Researcher: The site on this phosphopantetheine-binding protein from Bacteroidota mixes exposed hydrophobic side chains with acidic and basic ones. How does an antibody Fv cover the oily parts without stranding charges away from water?

The target sequence is: MNETELKKIILQSLKKVAPDTNPEILQAGDKIREKLDMDSFDALRFIVELNEKTGVDIPEEDYWKIVTLKDLMHYIMKK

The starting Fv is: VH: QVQLVQSGAEVKKPGASVKVSCKASGYTSTYQLINWVRQAPGQGLEWMGWILIDLGMTNYAQKVQGRVTMTADTSTSTAYMDLRSLRSDDTAVYYCARLNLYSSDANNFVWGQGTTVTVSS VL: DIVMTQTPLSLSVTPGQPASISCKSSQSLSFSSRNPSLYWYLQKPGQPPQLLIYKASNRASGVPDRFSGSGSGTDFTLKISRVEAEDVGIYYCMQKRNIPVTFGQGTKVEIK

Structure prediction before any mutation:
């Protein structure tokens, strides 16, 4: 899976979890939860959706490593 | 639609353990997040943690960390909360509250009827 | 942890009169959104909590329109335009912006 495909999956997953938002506005350095105003359960929903679509399991101890869009893409690409 | 039925009341001595069950009916196979919330007599609501049934992922409130284990059996759509080393201040009504992570109505918990746990010597 | 503070803790209301309950959070429940992670529940005697208002201002399904929520940032209000006998119970605000999920202390509403 390349970066373009992964970014598409991430943005689609965010739109599913937070349909009142526009994930397309995210820049690489944006903090996802802050930019999209996601609560703790929206964030959990997103992690589950990513697991379904990418097969990558992100354990709770790693949540600090996926704060920005860039960090999240790097984390998943490394797996 | 979805109903949560909890196990019956328990009376325990200090130092014992209790295991409360929460069975969902009408449950689909989608990911279900079961929260546990307790309420001491005459007091407010206290969140204890959650379990994501299909993945077994958990998160525990710090006040009960180390004493609580939340588990699930997906084949029976049942979540469990096991609280160990009971003290008198664990006397409370224990609620399970389900959130369907894939439901469009993710803002509304479905609550069980509550399970009274009394810890007395 | 986000501390939720309700005022008043007790309210005695003549039937048909309005009531107002304040909830203040120790941290903002949103960064820039119209959707603060703030919820109002009513717990009637002997019952589990029932959702009244989600995301600060949206009425849950089946909730009468005499209930309204407002507020943003750290300051939130639940209003009951005309209190009825069936509205008796304890009202809680709740946040799920961050873990742990936290509740206000509760506001007991009674009829005079």
């Amino acid at each position: 899976m390349n970066e373009t495909e992964l970014k598409k999956i991430i943005l689609q997953s965010l739109k599913k979890v937070a349909p009142d938002t526009n994930p397309e506005i995210l820049q690489a350095g944006d903090k996802i939860r802050e930019k999209l105003d996601m609560d703790s359960f929206d964030a959990l929903r997103f992690i589950v959706e990513l697991n379904e679509k990418t097969g990558v399991d992100i354990p709770e101890e790693d949540y600090w490593k996926i704060v920005t869009l860039k960090d999240l893409m790097h984390y998943i690409m490394k797996k | 639609q979805v109903q949560l039925v909890q196990s019956g009341a328990e009376v325990k001595k200090p130092g014992a353990s209790v295991k409360v069950s929460c069975k969902a009916s009408g449950y689909t196979s989608t990911y279900q997040l079961i929260n546990w919330v307790r309420q001491a007599p005459g007091q407010g609501l206290e969140w204890m943690g959650w379990i994501l049934i299909d993945l077994g992922m958990t998160n525990y409130a710090q006040k009960v960390q180390g004493r609580v284990t939340m588990t699930a059996d997906t084949s029976t759509s049942t979540a469990y909360m096991d609280l160990r080393s009971l003290r008198s201040d664990d006397t409370a009504v224990y609620y399970c509250a389900r959130l369907n992570l894939y439901s469009s109505d993710a803002n509304n918990f479905v609550w069980g009827q509550g399970t009274t746990v009394t810890v007395s010597s | 942890d986000i501390v939720m503070t309700q005022t008043p803790l007790s309210l005695s209301v003549t039937p048909g009169q309005p009531a107002s309950i304040s909830c203040k959070s120790s941290q903002s429940l949103s960064f820039s959104s119209r959707n603060p992670s703030l919820y109002w529940y009513l717990q009637k005697p002997g019952q589990p909590p029932q959702l009244l208002i989600y995301k600060a201002s949206n009425r849950a399904s089946g909730v009468p329109d005499r209930f309204s929520g407002s507020g943003s940032g750290t300051d939130f209000t639940l209003k009951i335009s005309r209190v009825e006998a069936e509205d008796v119970g304890i009202y809680y605000c709740m946040q799920k912006r961050n873990i742990p999920v936290t509740f206000g202390q509760g506001t007991k509403v009674e009829i005079k």

Modeller: All structures and binding outcomes here are computed rather than measured. Numbering is sequential along each chain, not by an antibody scheme. Binder residues carry the label VH or VL, and unlabelled residues are the target's.

Researcher: Do tyrosine in place of VL Phe31, asparagine in place of VL Ser32 and phenylalanine in place of VL Arg97 improve recognition?

Modeller: Yes, predicted recognition improves, and this mutant becomes the reference, the design that mutations build on and are compared with. VL Tyr31 extends its packing from Glu34 to Arg33 and Asp37, and VL Asn32 settles against Asp37. VL Phe97 gives up a hydrogen bond to the Met38 backbone but rests on Asp39 and removes a positive charge beside Arg33. Less repulsion and more packing plausibly help, though no single mutation can be credited.

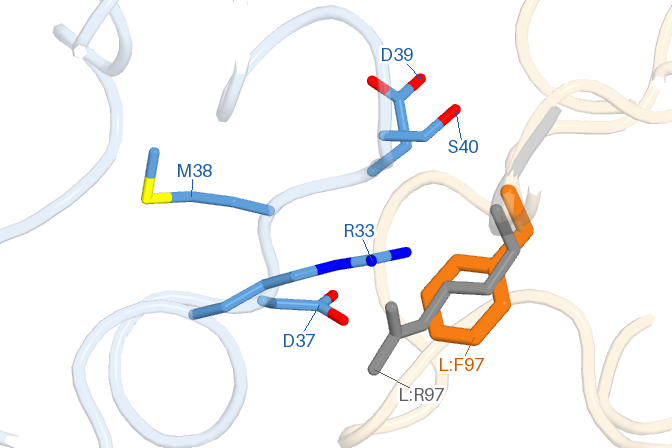
Phenylalanine in place of VL Arg97 near Arg33, Asp39 and Ser40, with the old side chain gray, the new one orange and target residues blue. Each close-up shows one of several predicted models, with close polar atoms joined by dashes; the description keeps to bonds found in a majority of the models.

Researcher: Does aspartate in place of VL Asn98 tighten or loosen the modelled complex?

Modeller: Neither; it is about as tight, so the reference stays. A hydrogen bond to Arg33 becomes a salt bridge, whose benefit may be offset by the cost of stripping water from the charges.

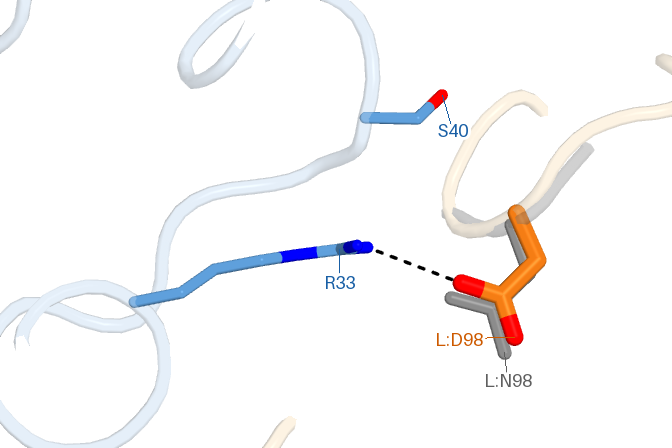
Aspartate in place of VL Asn98, with Arg33 and Ser40.

Researcher: What is expected from leucine in place of VH Met57, valine in place of VH Leu101 and serine in place of VL Lys96?

Modeller: Binding is likely to be greatly impaired. VH Leu101 lies across Leu44, Arg45 and Val48 on a target helix, whereas the shorter valine contacts Asp39 instead. VL Ser96 offers Asp39 a hydrogen bond where lysine offers a salt bridge. Either loss could matter, while VH residue 57 only grazes the target in both forms.

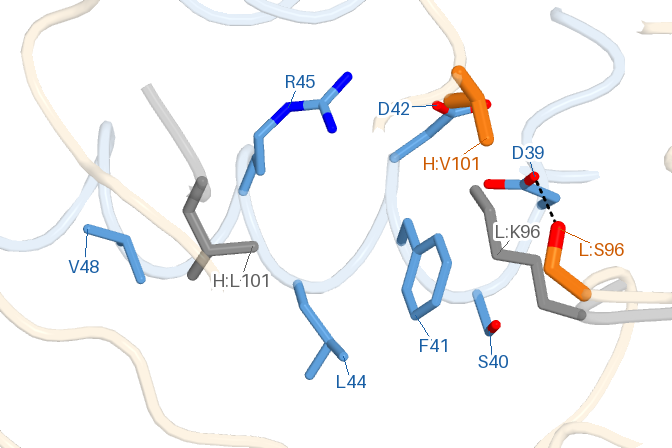
Serine in place of VL Lys96 and valine in place of VH Leu101, with Asp39, Leu44, Arg45 and Val48.

Researcher: Would isoleucine in place of VH Ser29, leucine in place of VL Phe97 and glutamate in place of VL Ile99 make a stronger or weaker candidate?

Modeller: Weaker, the prediction suggests. VL Glu99 abandons isoleucine's packing against Phe41 and brings a negative charge near Glu60, a probable penalty. VL Leu97 keeps the ring's contacts, and VH residue 29 makes no lasting contact either way.

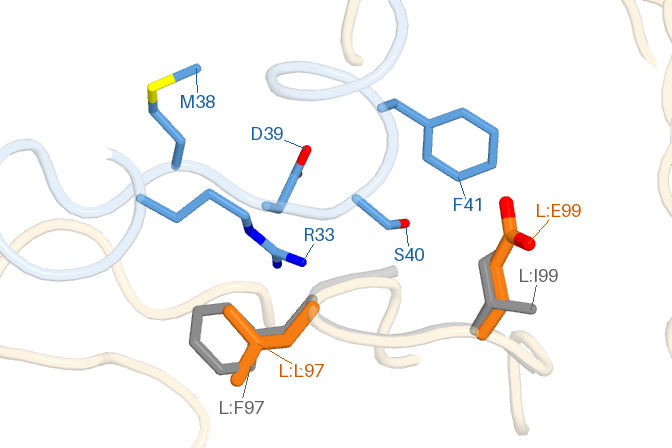
Leucine in place of VL Phe97 and glutamate in place of VL Ile99, with Arg33, Asp39 and Phe41.

Researcher: Might phenylalanine in place of VL Tyr31 bind more poorly?

Modeller: No; predicted binding is similar, and the reference keeps tyrosine. Both rings lie against Arg33, Glu34 and Asp37 and preserve the backbone hydrogen bond to Asp37, so the hydroxyl seems dispensable here.

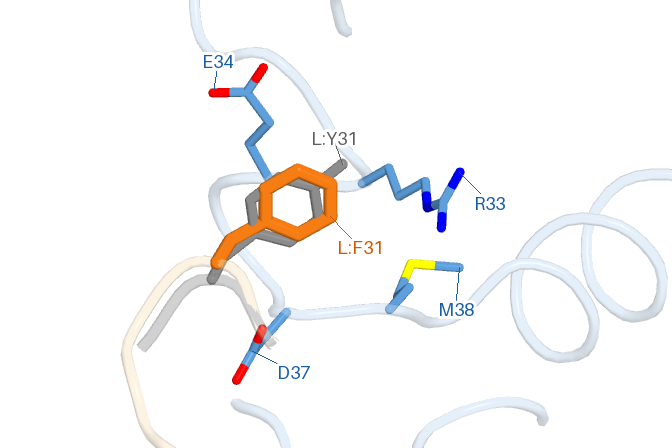
Phenylalanine in place of VL Tyr31, with Arg33, Glu34 and Asp37.

Researcher: Is recognition improved by phenylalanine in place of VH Leu101, arginine in place of VH Tyr102 and leucine in place of VL Tyr31?

Modeller: No, predicted recognition worsens sharply. VH Phe101 covers the same helix residues as leucine. VH Arg102 pairs with Glu52 but loses tyrosine's packing and its bond to Glu49, and sits near the positive Lys16. VL Leu31 no longer packs against Asp37, and the salt bridge from VL Lys55 to Asp39 disappears. These contacts do not single out a cause.

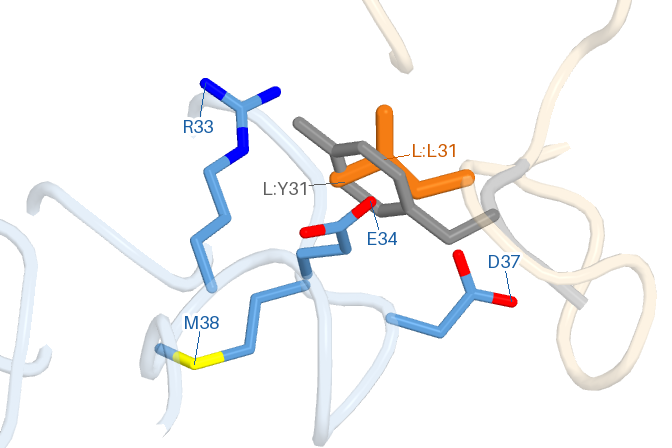
Leucine in place of VL Tyr31, with Arg33, Glu34 and Asp37.

Researcher: Does arginine in place of VH Tyr102, on its own, tighten or loosen the complex?

Modeller: It tightens the modelled complex and becomes the reference. In this CDR-H3 position, tyrosine hydrogen-bonds to Glu49, while arginine forms salt bridges with both Glu49 and Glu52 and still leans on Val48. That apparently outweighs having Lys16 nearby. The preceding loss therefore probably comes from the accompanying mutations or the combination.

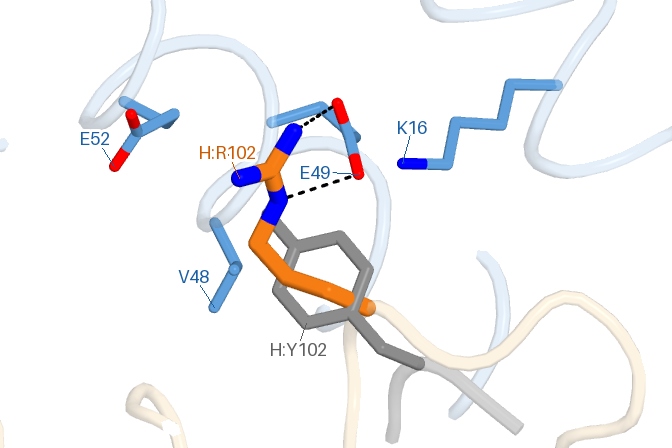
Arginine in place of VH Tyr102, with Lys16, Val48, Glu49 and Glu52.

Researcher: Give the expected outcome for proline in place of VH Leu101, asparagine in place of VH Arg102 and phenylalanine in place of VL Tyr31.

Modeller: Binding is likely impaired relative to the reference. VH Pro101 loses the helix packing and the backbone hydrogen bond to Arg45, and VH Asn102 loses both salt bridges. Since the VL mutation alone is neutral in an earlier reference, the CDR-H3 pair is the likelier cause.

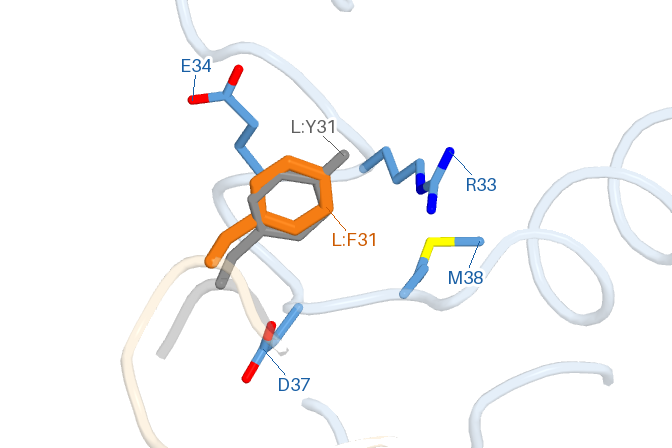
Phenylalanine in place of VL Tyr31, beside Arg33, Glu34, Asp37 and Met38.

Researcher: Does the mutant with isoleucine in place of VH Leu101 lose or gain affinity?

Modeller: It loses predicted affinity. Its own contacts persist, but VH Tyr31 loses its packing against Asn51 and its hydrogen bond to Glu52, and VH Arg102 comes off Val48. Branching closer to the backbone may shift the surrounding loops.

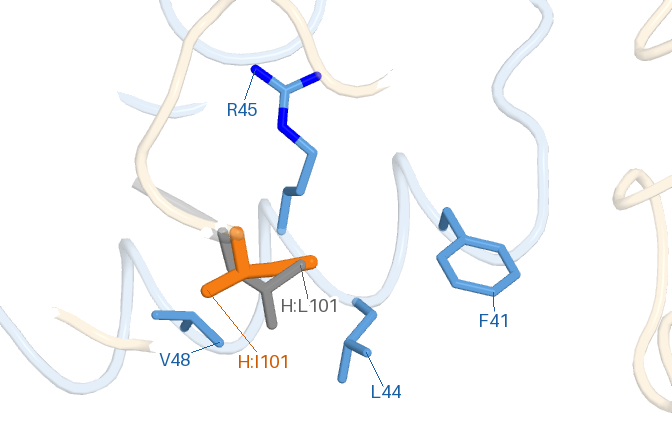
Isoleucine in place of VH Leu101, with Leu44, Arg45 and Val48.

Researcher: Is the candidate stronger or weaker with methionine in place of VH Phe109, histidine in place of VL Asn35 and serine in place of VL Ile99?

Modeller: Neither; it seems equivalent in the model, and the reference stands. VL His35 gains packing and a hydrogen bond at Asp20, while VL Ser99 gives up Phe41 and VH Met109 loses only a glancing contact. Gains and losses may cancel.

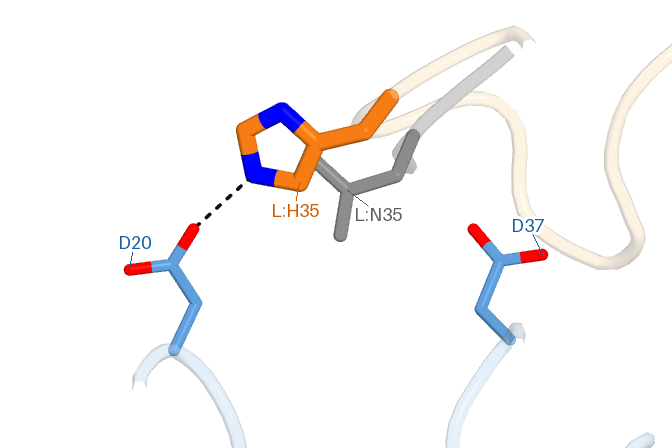
Histidine in place of VL Asn35, with Asp20 and Asp37.

Researcher: Might binding be poorer with aspartate in place of VH Tyr31, tyrosine in place of VH Arg102 and proline in place of VL Leu29?

Modeller: Yes, poorer binding is expected. VH Asp31 keeps none of the ring's contacts with Val48, Asn51 and Glu52, and VH Tyr102 forfeits the salt bridges. Both probably contribute. VL residue 29 stays off the target, though proline could alter its loop.

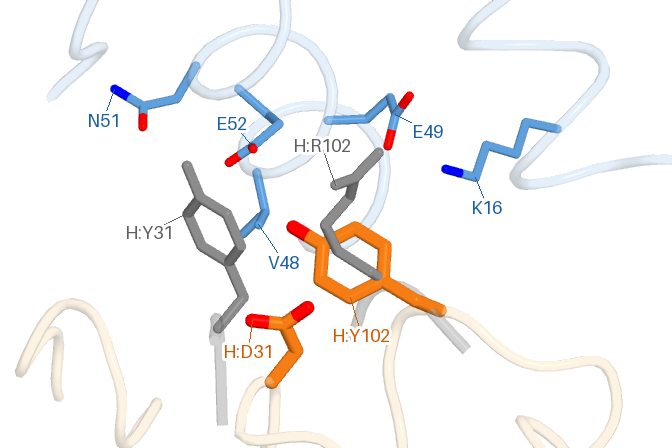
Tyrosine in place of VH Arg102 and aspartate in place of VH Tyr31, with Val48, Glu49, Asn51 and Glu52.

Researcher: Does arginine in place of VL Ile99 improve recognition?

Modeller: No, computed recognition worsens. Arginine exchanges Phe41 packing for a salt bridge with Glu60, and contacts elsewhere with Arg33, Val48 and Asn51 slip. The serine-containing mutant also loses that packing without a net penalty, so the trouble may be accommodating a long, charged side chain here.

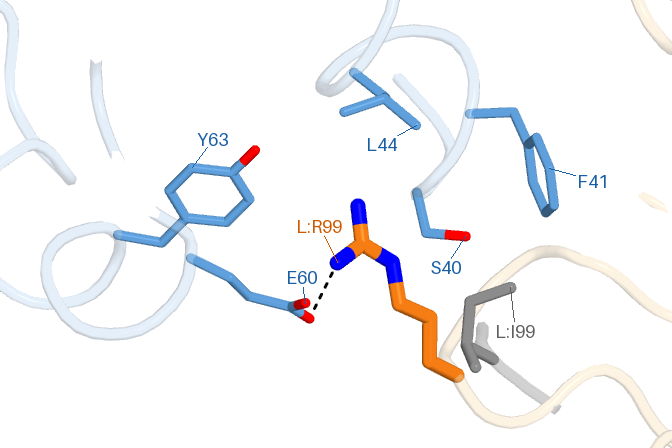
Arginine in place of VL Ile99, with Phe41 and Glu60.

Researcher: In the model, does methionine in place of VH Tyr31 tighten or loosen the complex?

Modeller: It loosens the modelled complex. Methionine still reaches Val48 but loses the packing and hydrogen bonds at Asn51 and Glu52. VH Leu101 and VH Arg102 also leave Val48, suggesting that this CDR-H1 tyrosine helps seat CDR-H3.

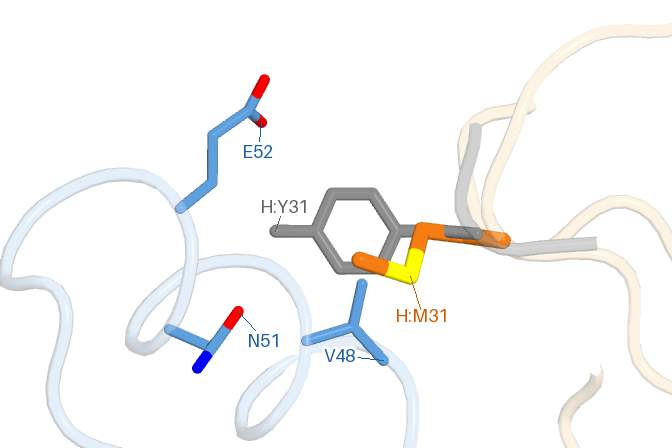
Methionine in place of VH Tyr31, with Val48, Asn51 and Glu52.

Researcher: What is the expected outcome of lysine in place of VH Met57?

Modeller: Binding is likely improved, and this mutant is now the reference. Methionine in this CDR-H2 position merely brushes Leu44, Glu60 and Tyr63. Lysine forms a salt bridge with the target's Asp57 and a hydrogen bond to the Ile58 backbone, so its amine appears to suit this acidic loop.

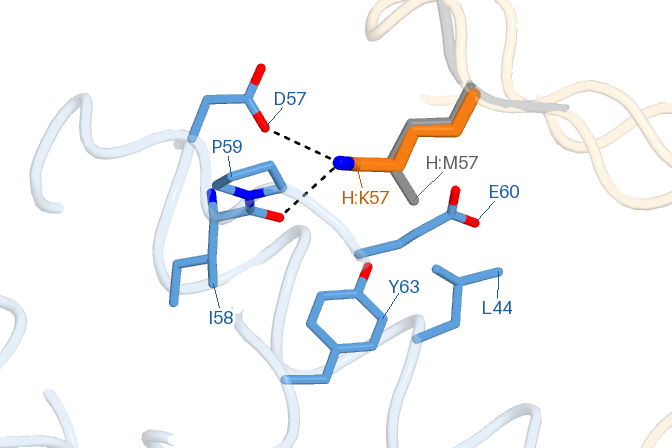
Lysine in place of VH Met57, with the target's Asp57, Ile58, Glu60 and Tyr63.

Researcher: Is affinity lost or gained with leucine in place of VL Phe97 alone?

Modeller: Predicted affinity falls. Leucine keeps the Asp39 packing and the backbone bonds to Arg33 and Ser40, so the local contacts do not explain the result.

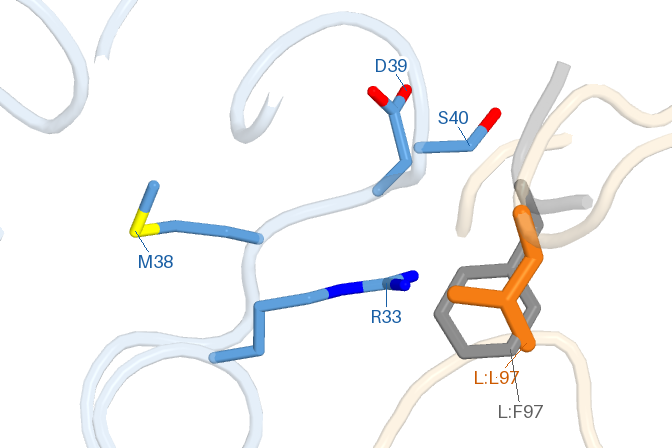
Leucine in place of VL Phe97, with Arg33, Asp39 and Ser40.

Researcher: Would leucine in place of VH Lys57 be a stronger or weaker candidate?

Modeller: Weaker, by prediction. Leucine only skims Tyr63 and cannot replace the polar bonds to the target's Asp57 and Ile58, which supports the idea that the amine matters.

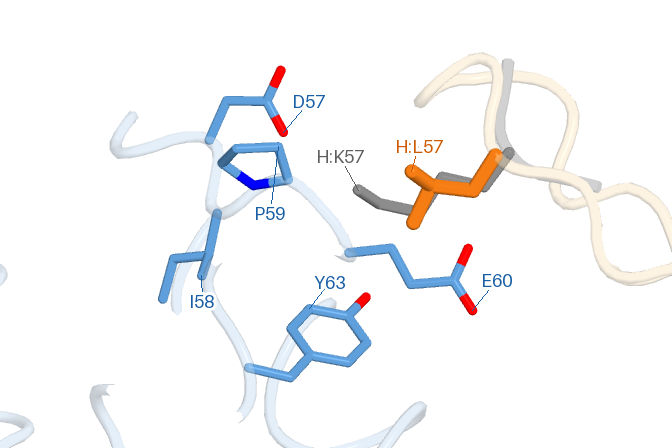
Leucine in place of VH Lys57, with the target's Asp57, Ile58 and Tyr63.

Researcher: Which design is best overall?

Modeller: The one carrying VH Lys57, VH Arg102, VL Tyr31, VL Asn32 and VL Phe97. It is predicted to bind far better than the start, with a confidently modelled interface.

Its sequence is: VH: QVQLVQSGAEVKKPGASVKVSCKASGYTSTYQLINWVRQAPGQGLEWMGWILIDLGKTNYAQKVQGRVTMTADTSTSTAYMDLRSLRSDDTAVYYCARLNLRSSDANNFVWGQGTTVTVSS VL: DIVMTQTPLSLSVTPGQPASISCKSSQSLSYNSRNPSLYWYLQKPGQPPQLLIYKASNRASGVPDRFSGSGSGTDFTLKISRVEAEDVGIYYCMQKFNIPVTFGQGTKVEIK

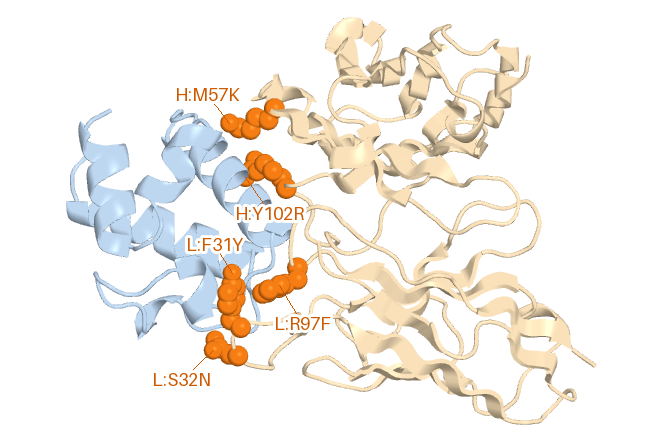
The whole final complex, with the target pale blue, the binder pale orange and side chains that differ from the start as orange spheres.

Researcher: What does this target want from a binder?

Modeller: The predictions favor a hydrophobic centre over Phe41, Leu44 and Val48, supplied by VH Leu33, VH Trp50, VH Leu99, VH Leu101 and VL Val101. Of these, only VH Leu101 is varied, and even isoleucine falls short there. Beside it, VH Tyr31 combines a ring with hydrogen bonding.

Around that centre, they favor positive side chains that reach acids: VH Arg102 at Glu49 and Glu52, VH Lys57 at the target's Asp57, and probably VL Lys96 at Asp39. Phenylalanine is preferred to leucine at VL position 97, and either tyrosine or phenylalanine serves at VL position 31.

They argue against shrinking VH Leu101, removing the ring of VH Tyr31, or placing either charge at VL position 99. An added salt bridge is not enough in itself, and seems most useful where the surrounding packing largely survives.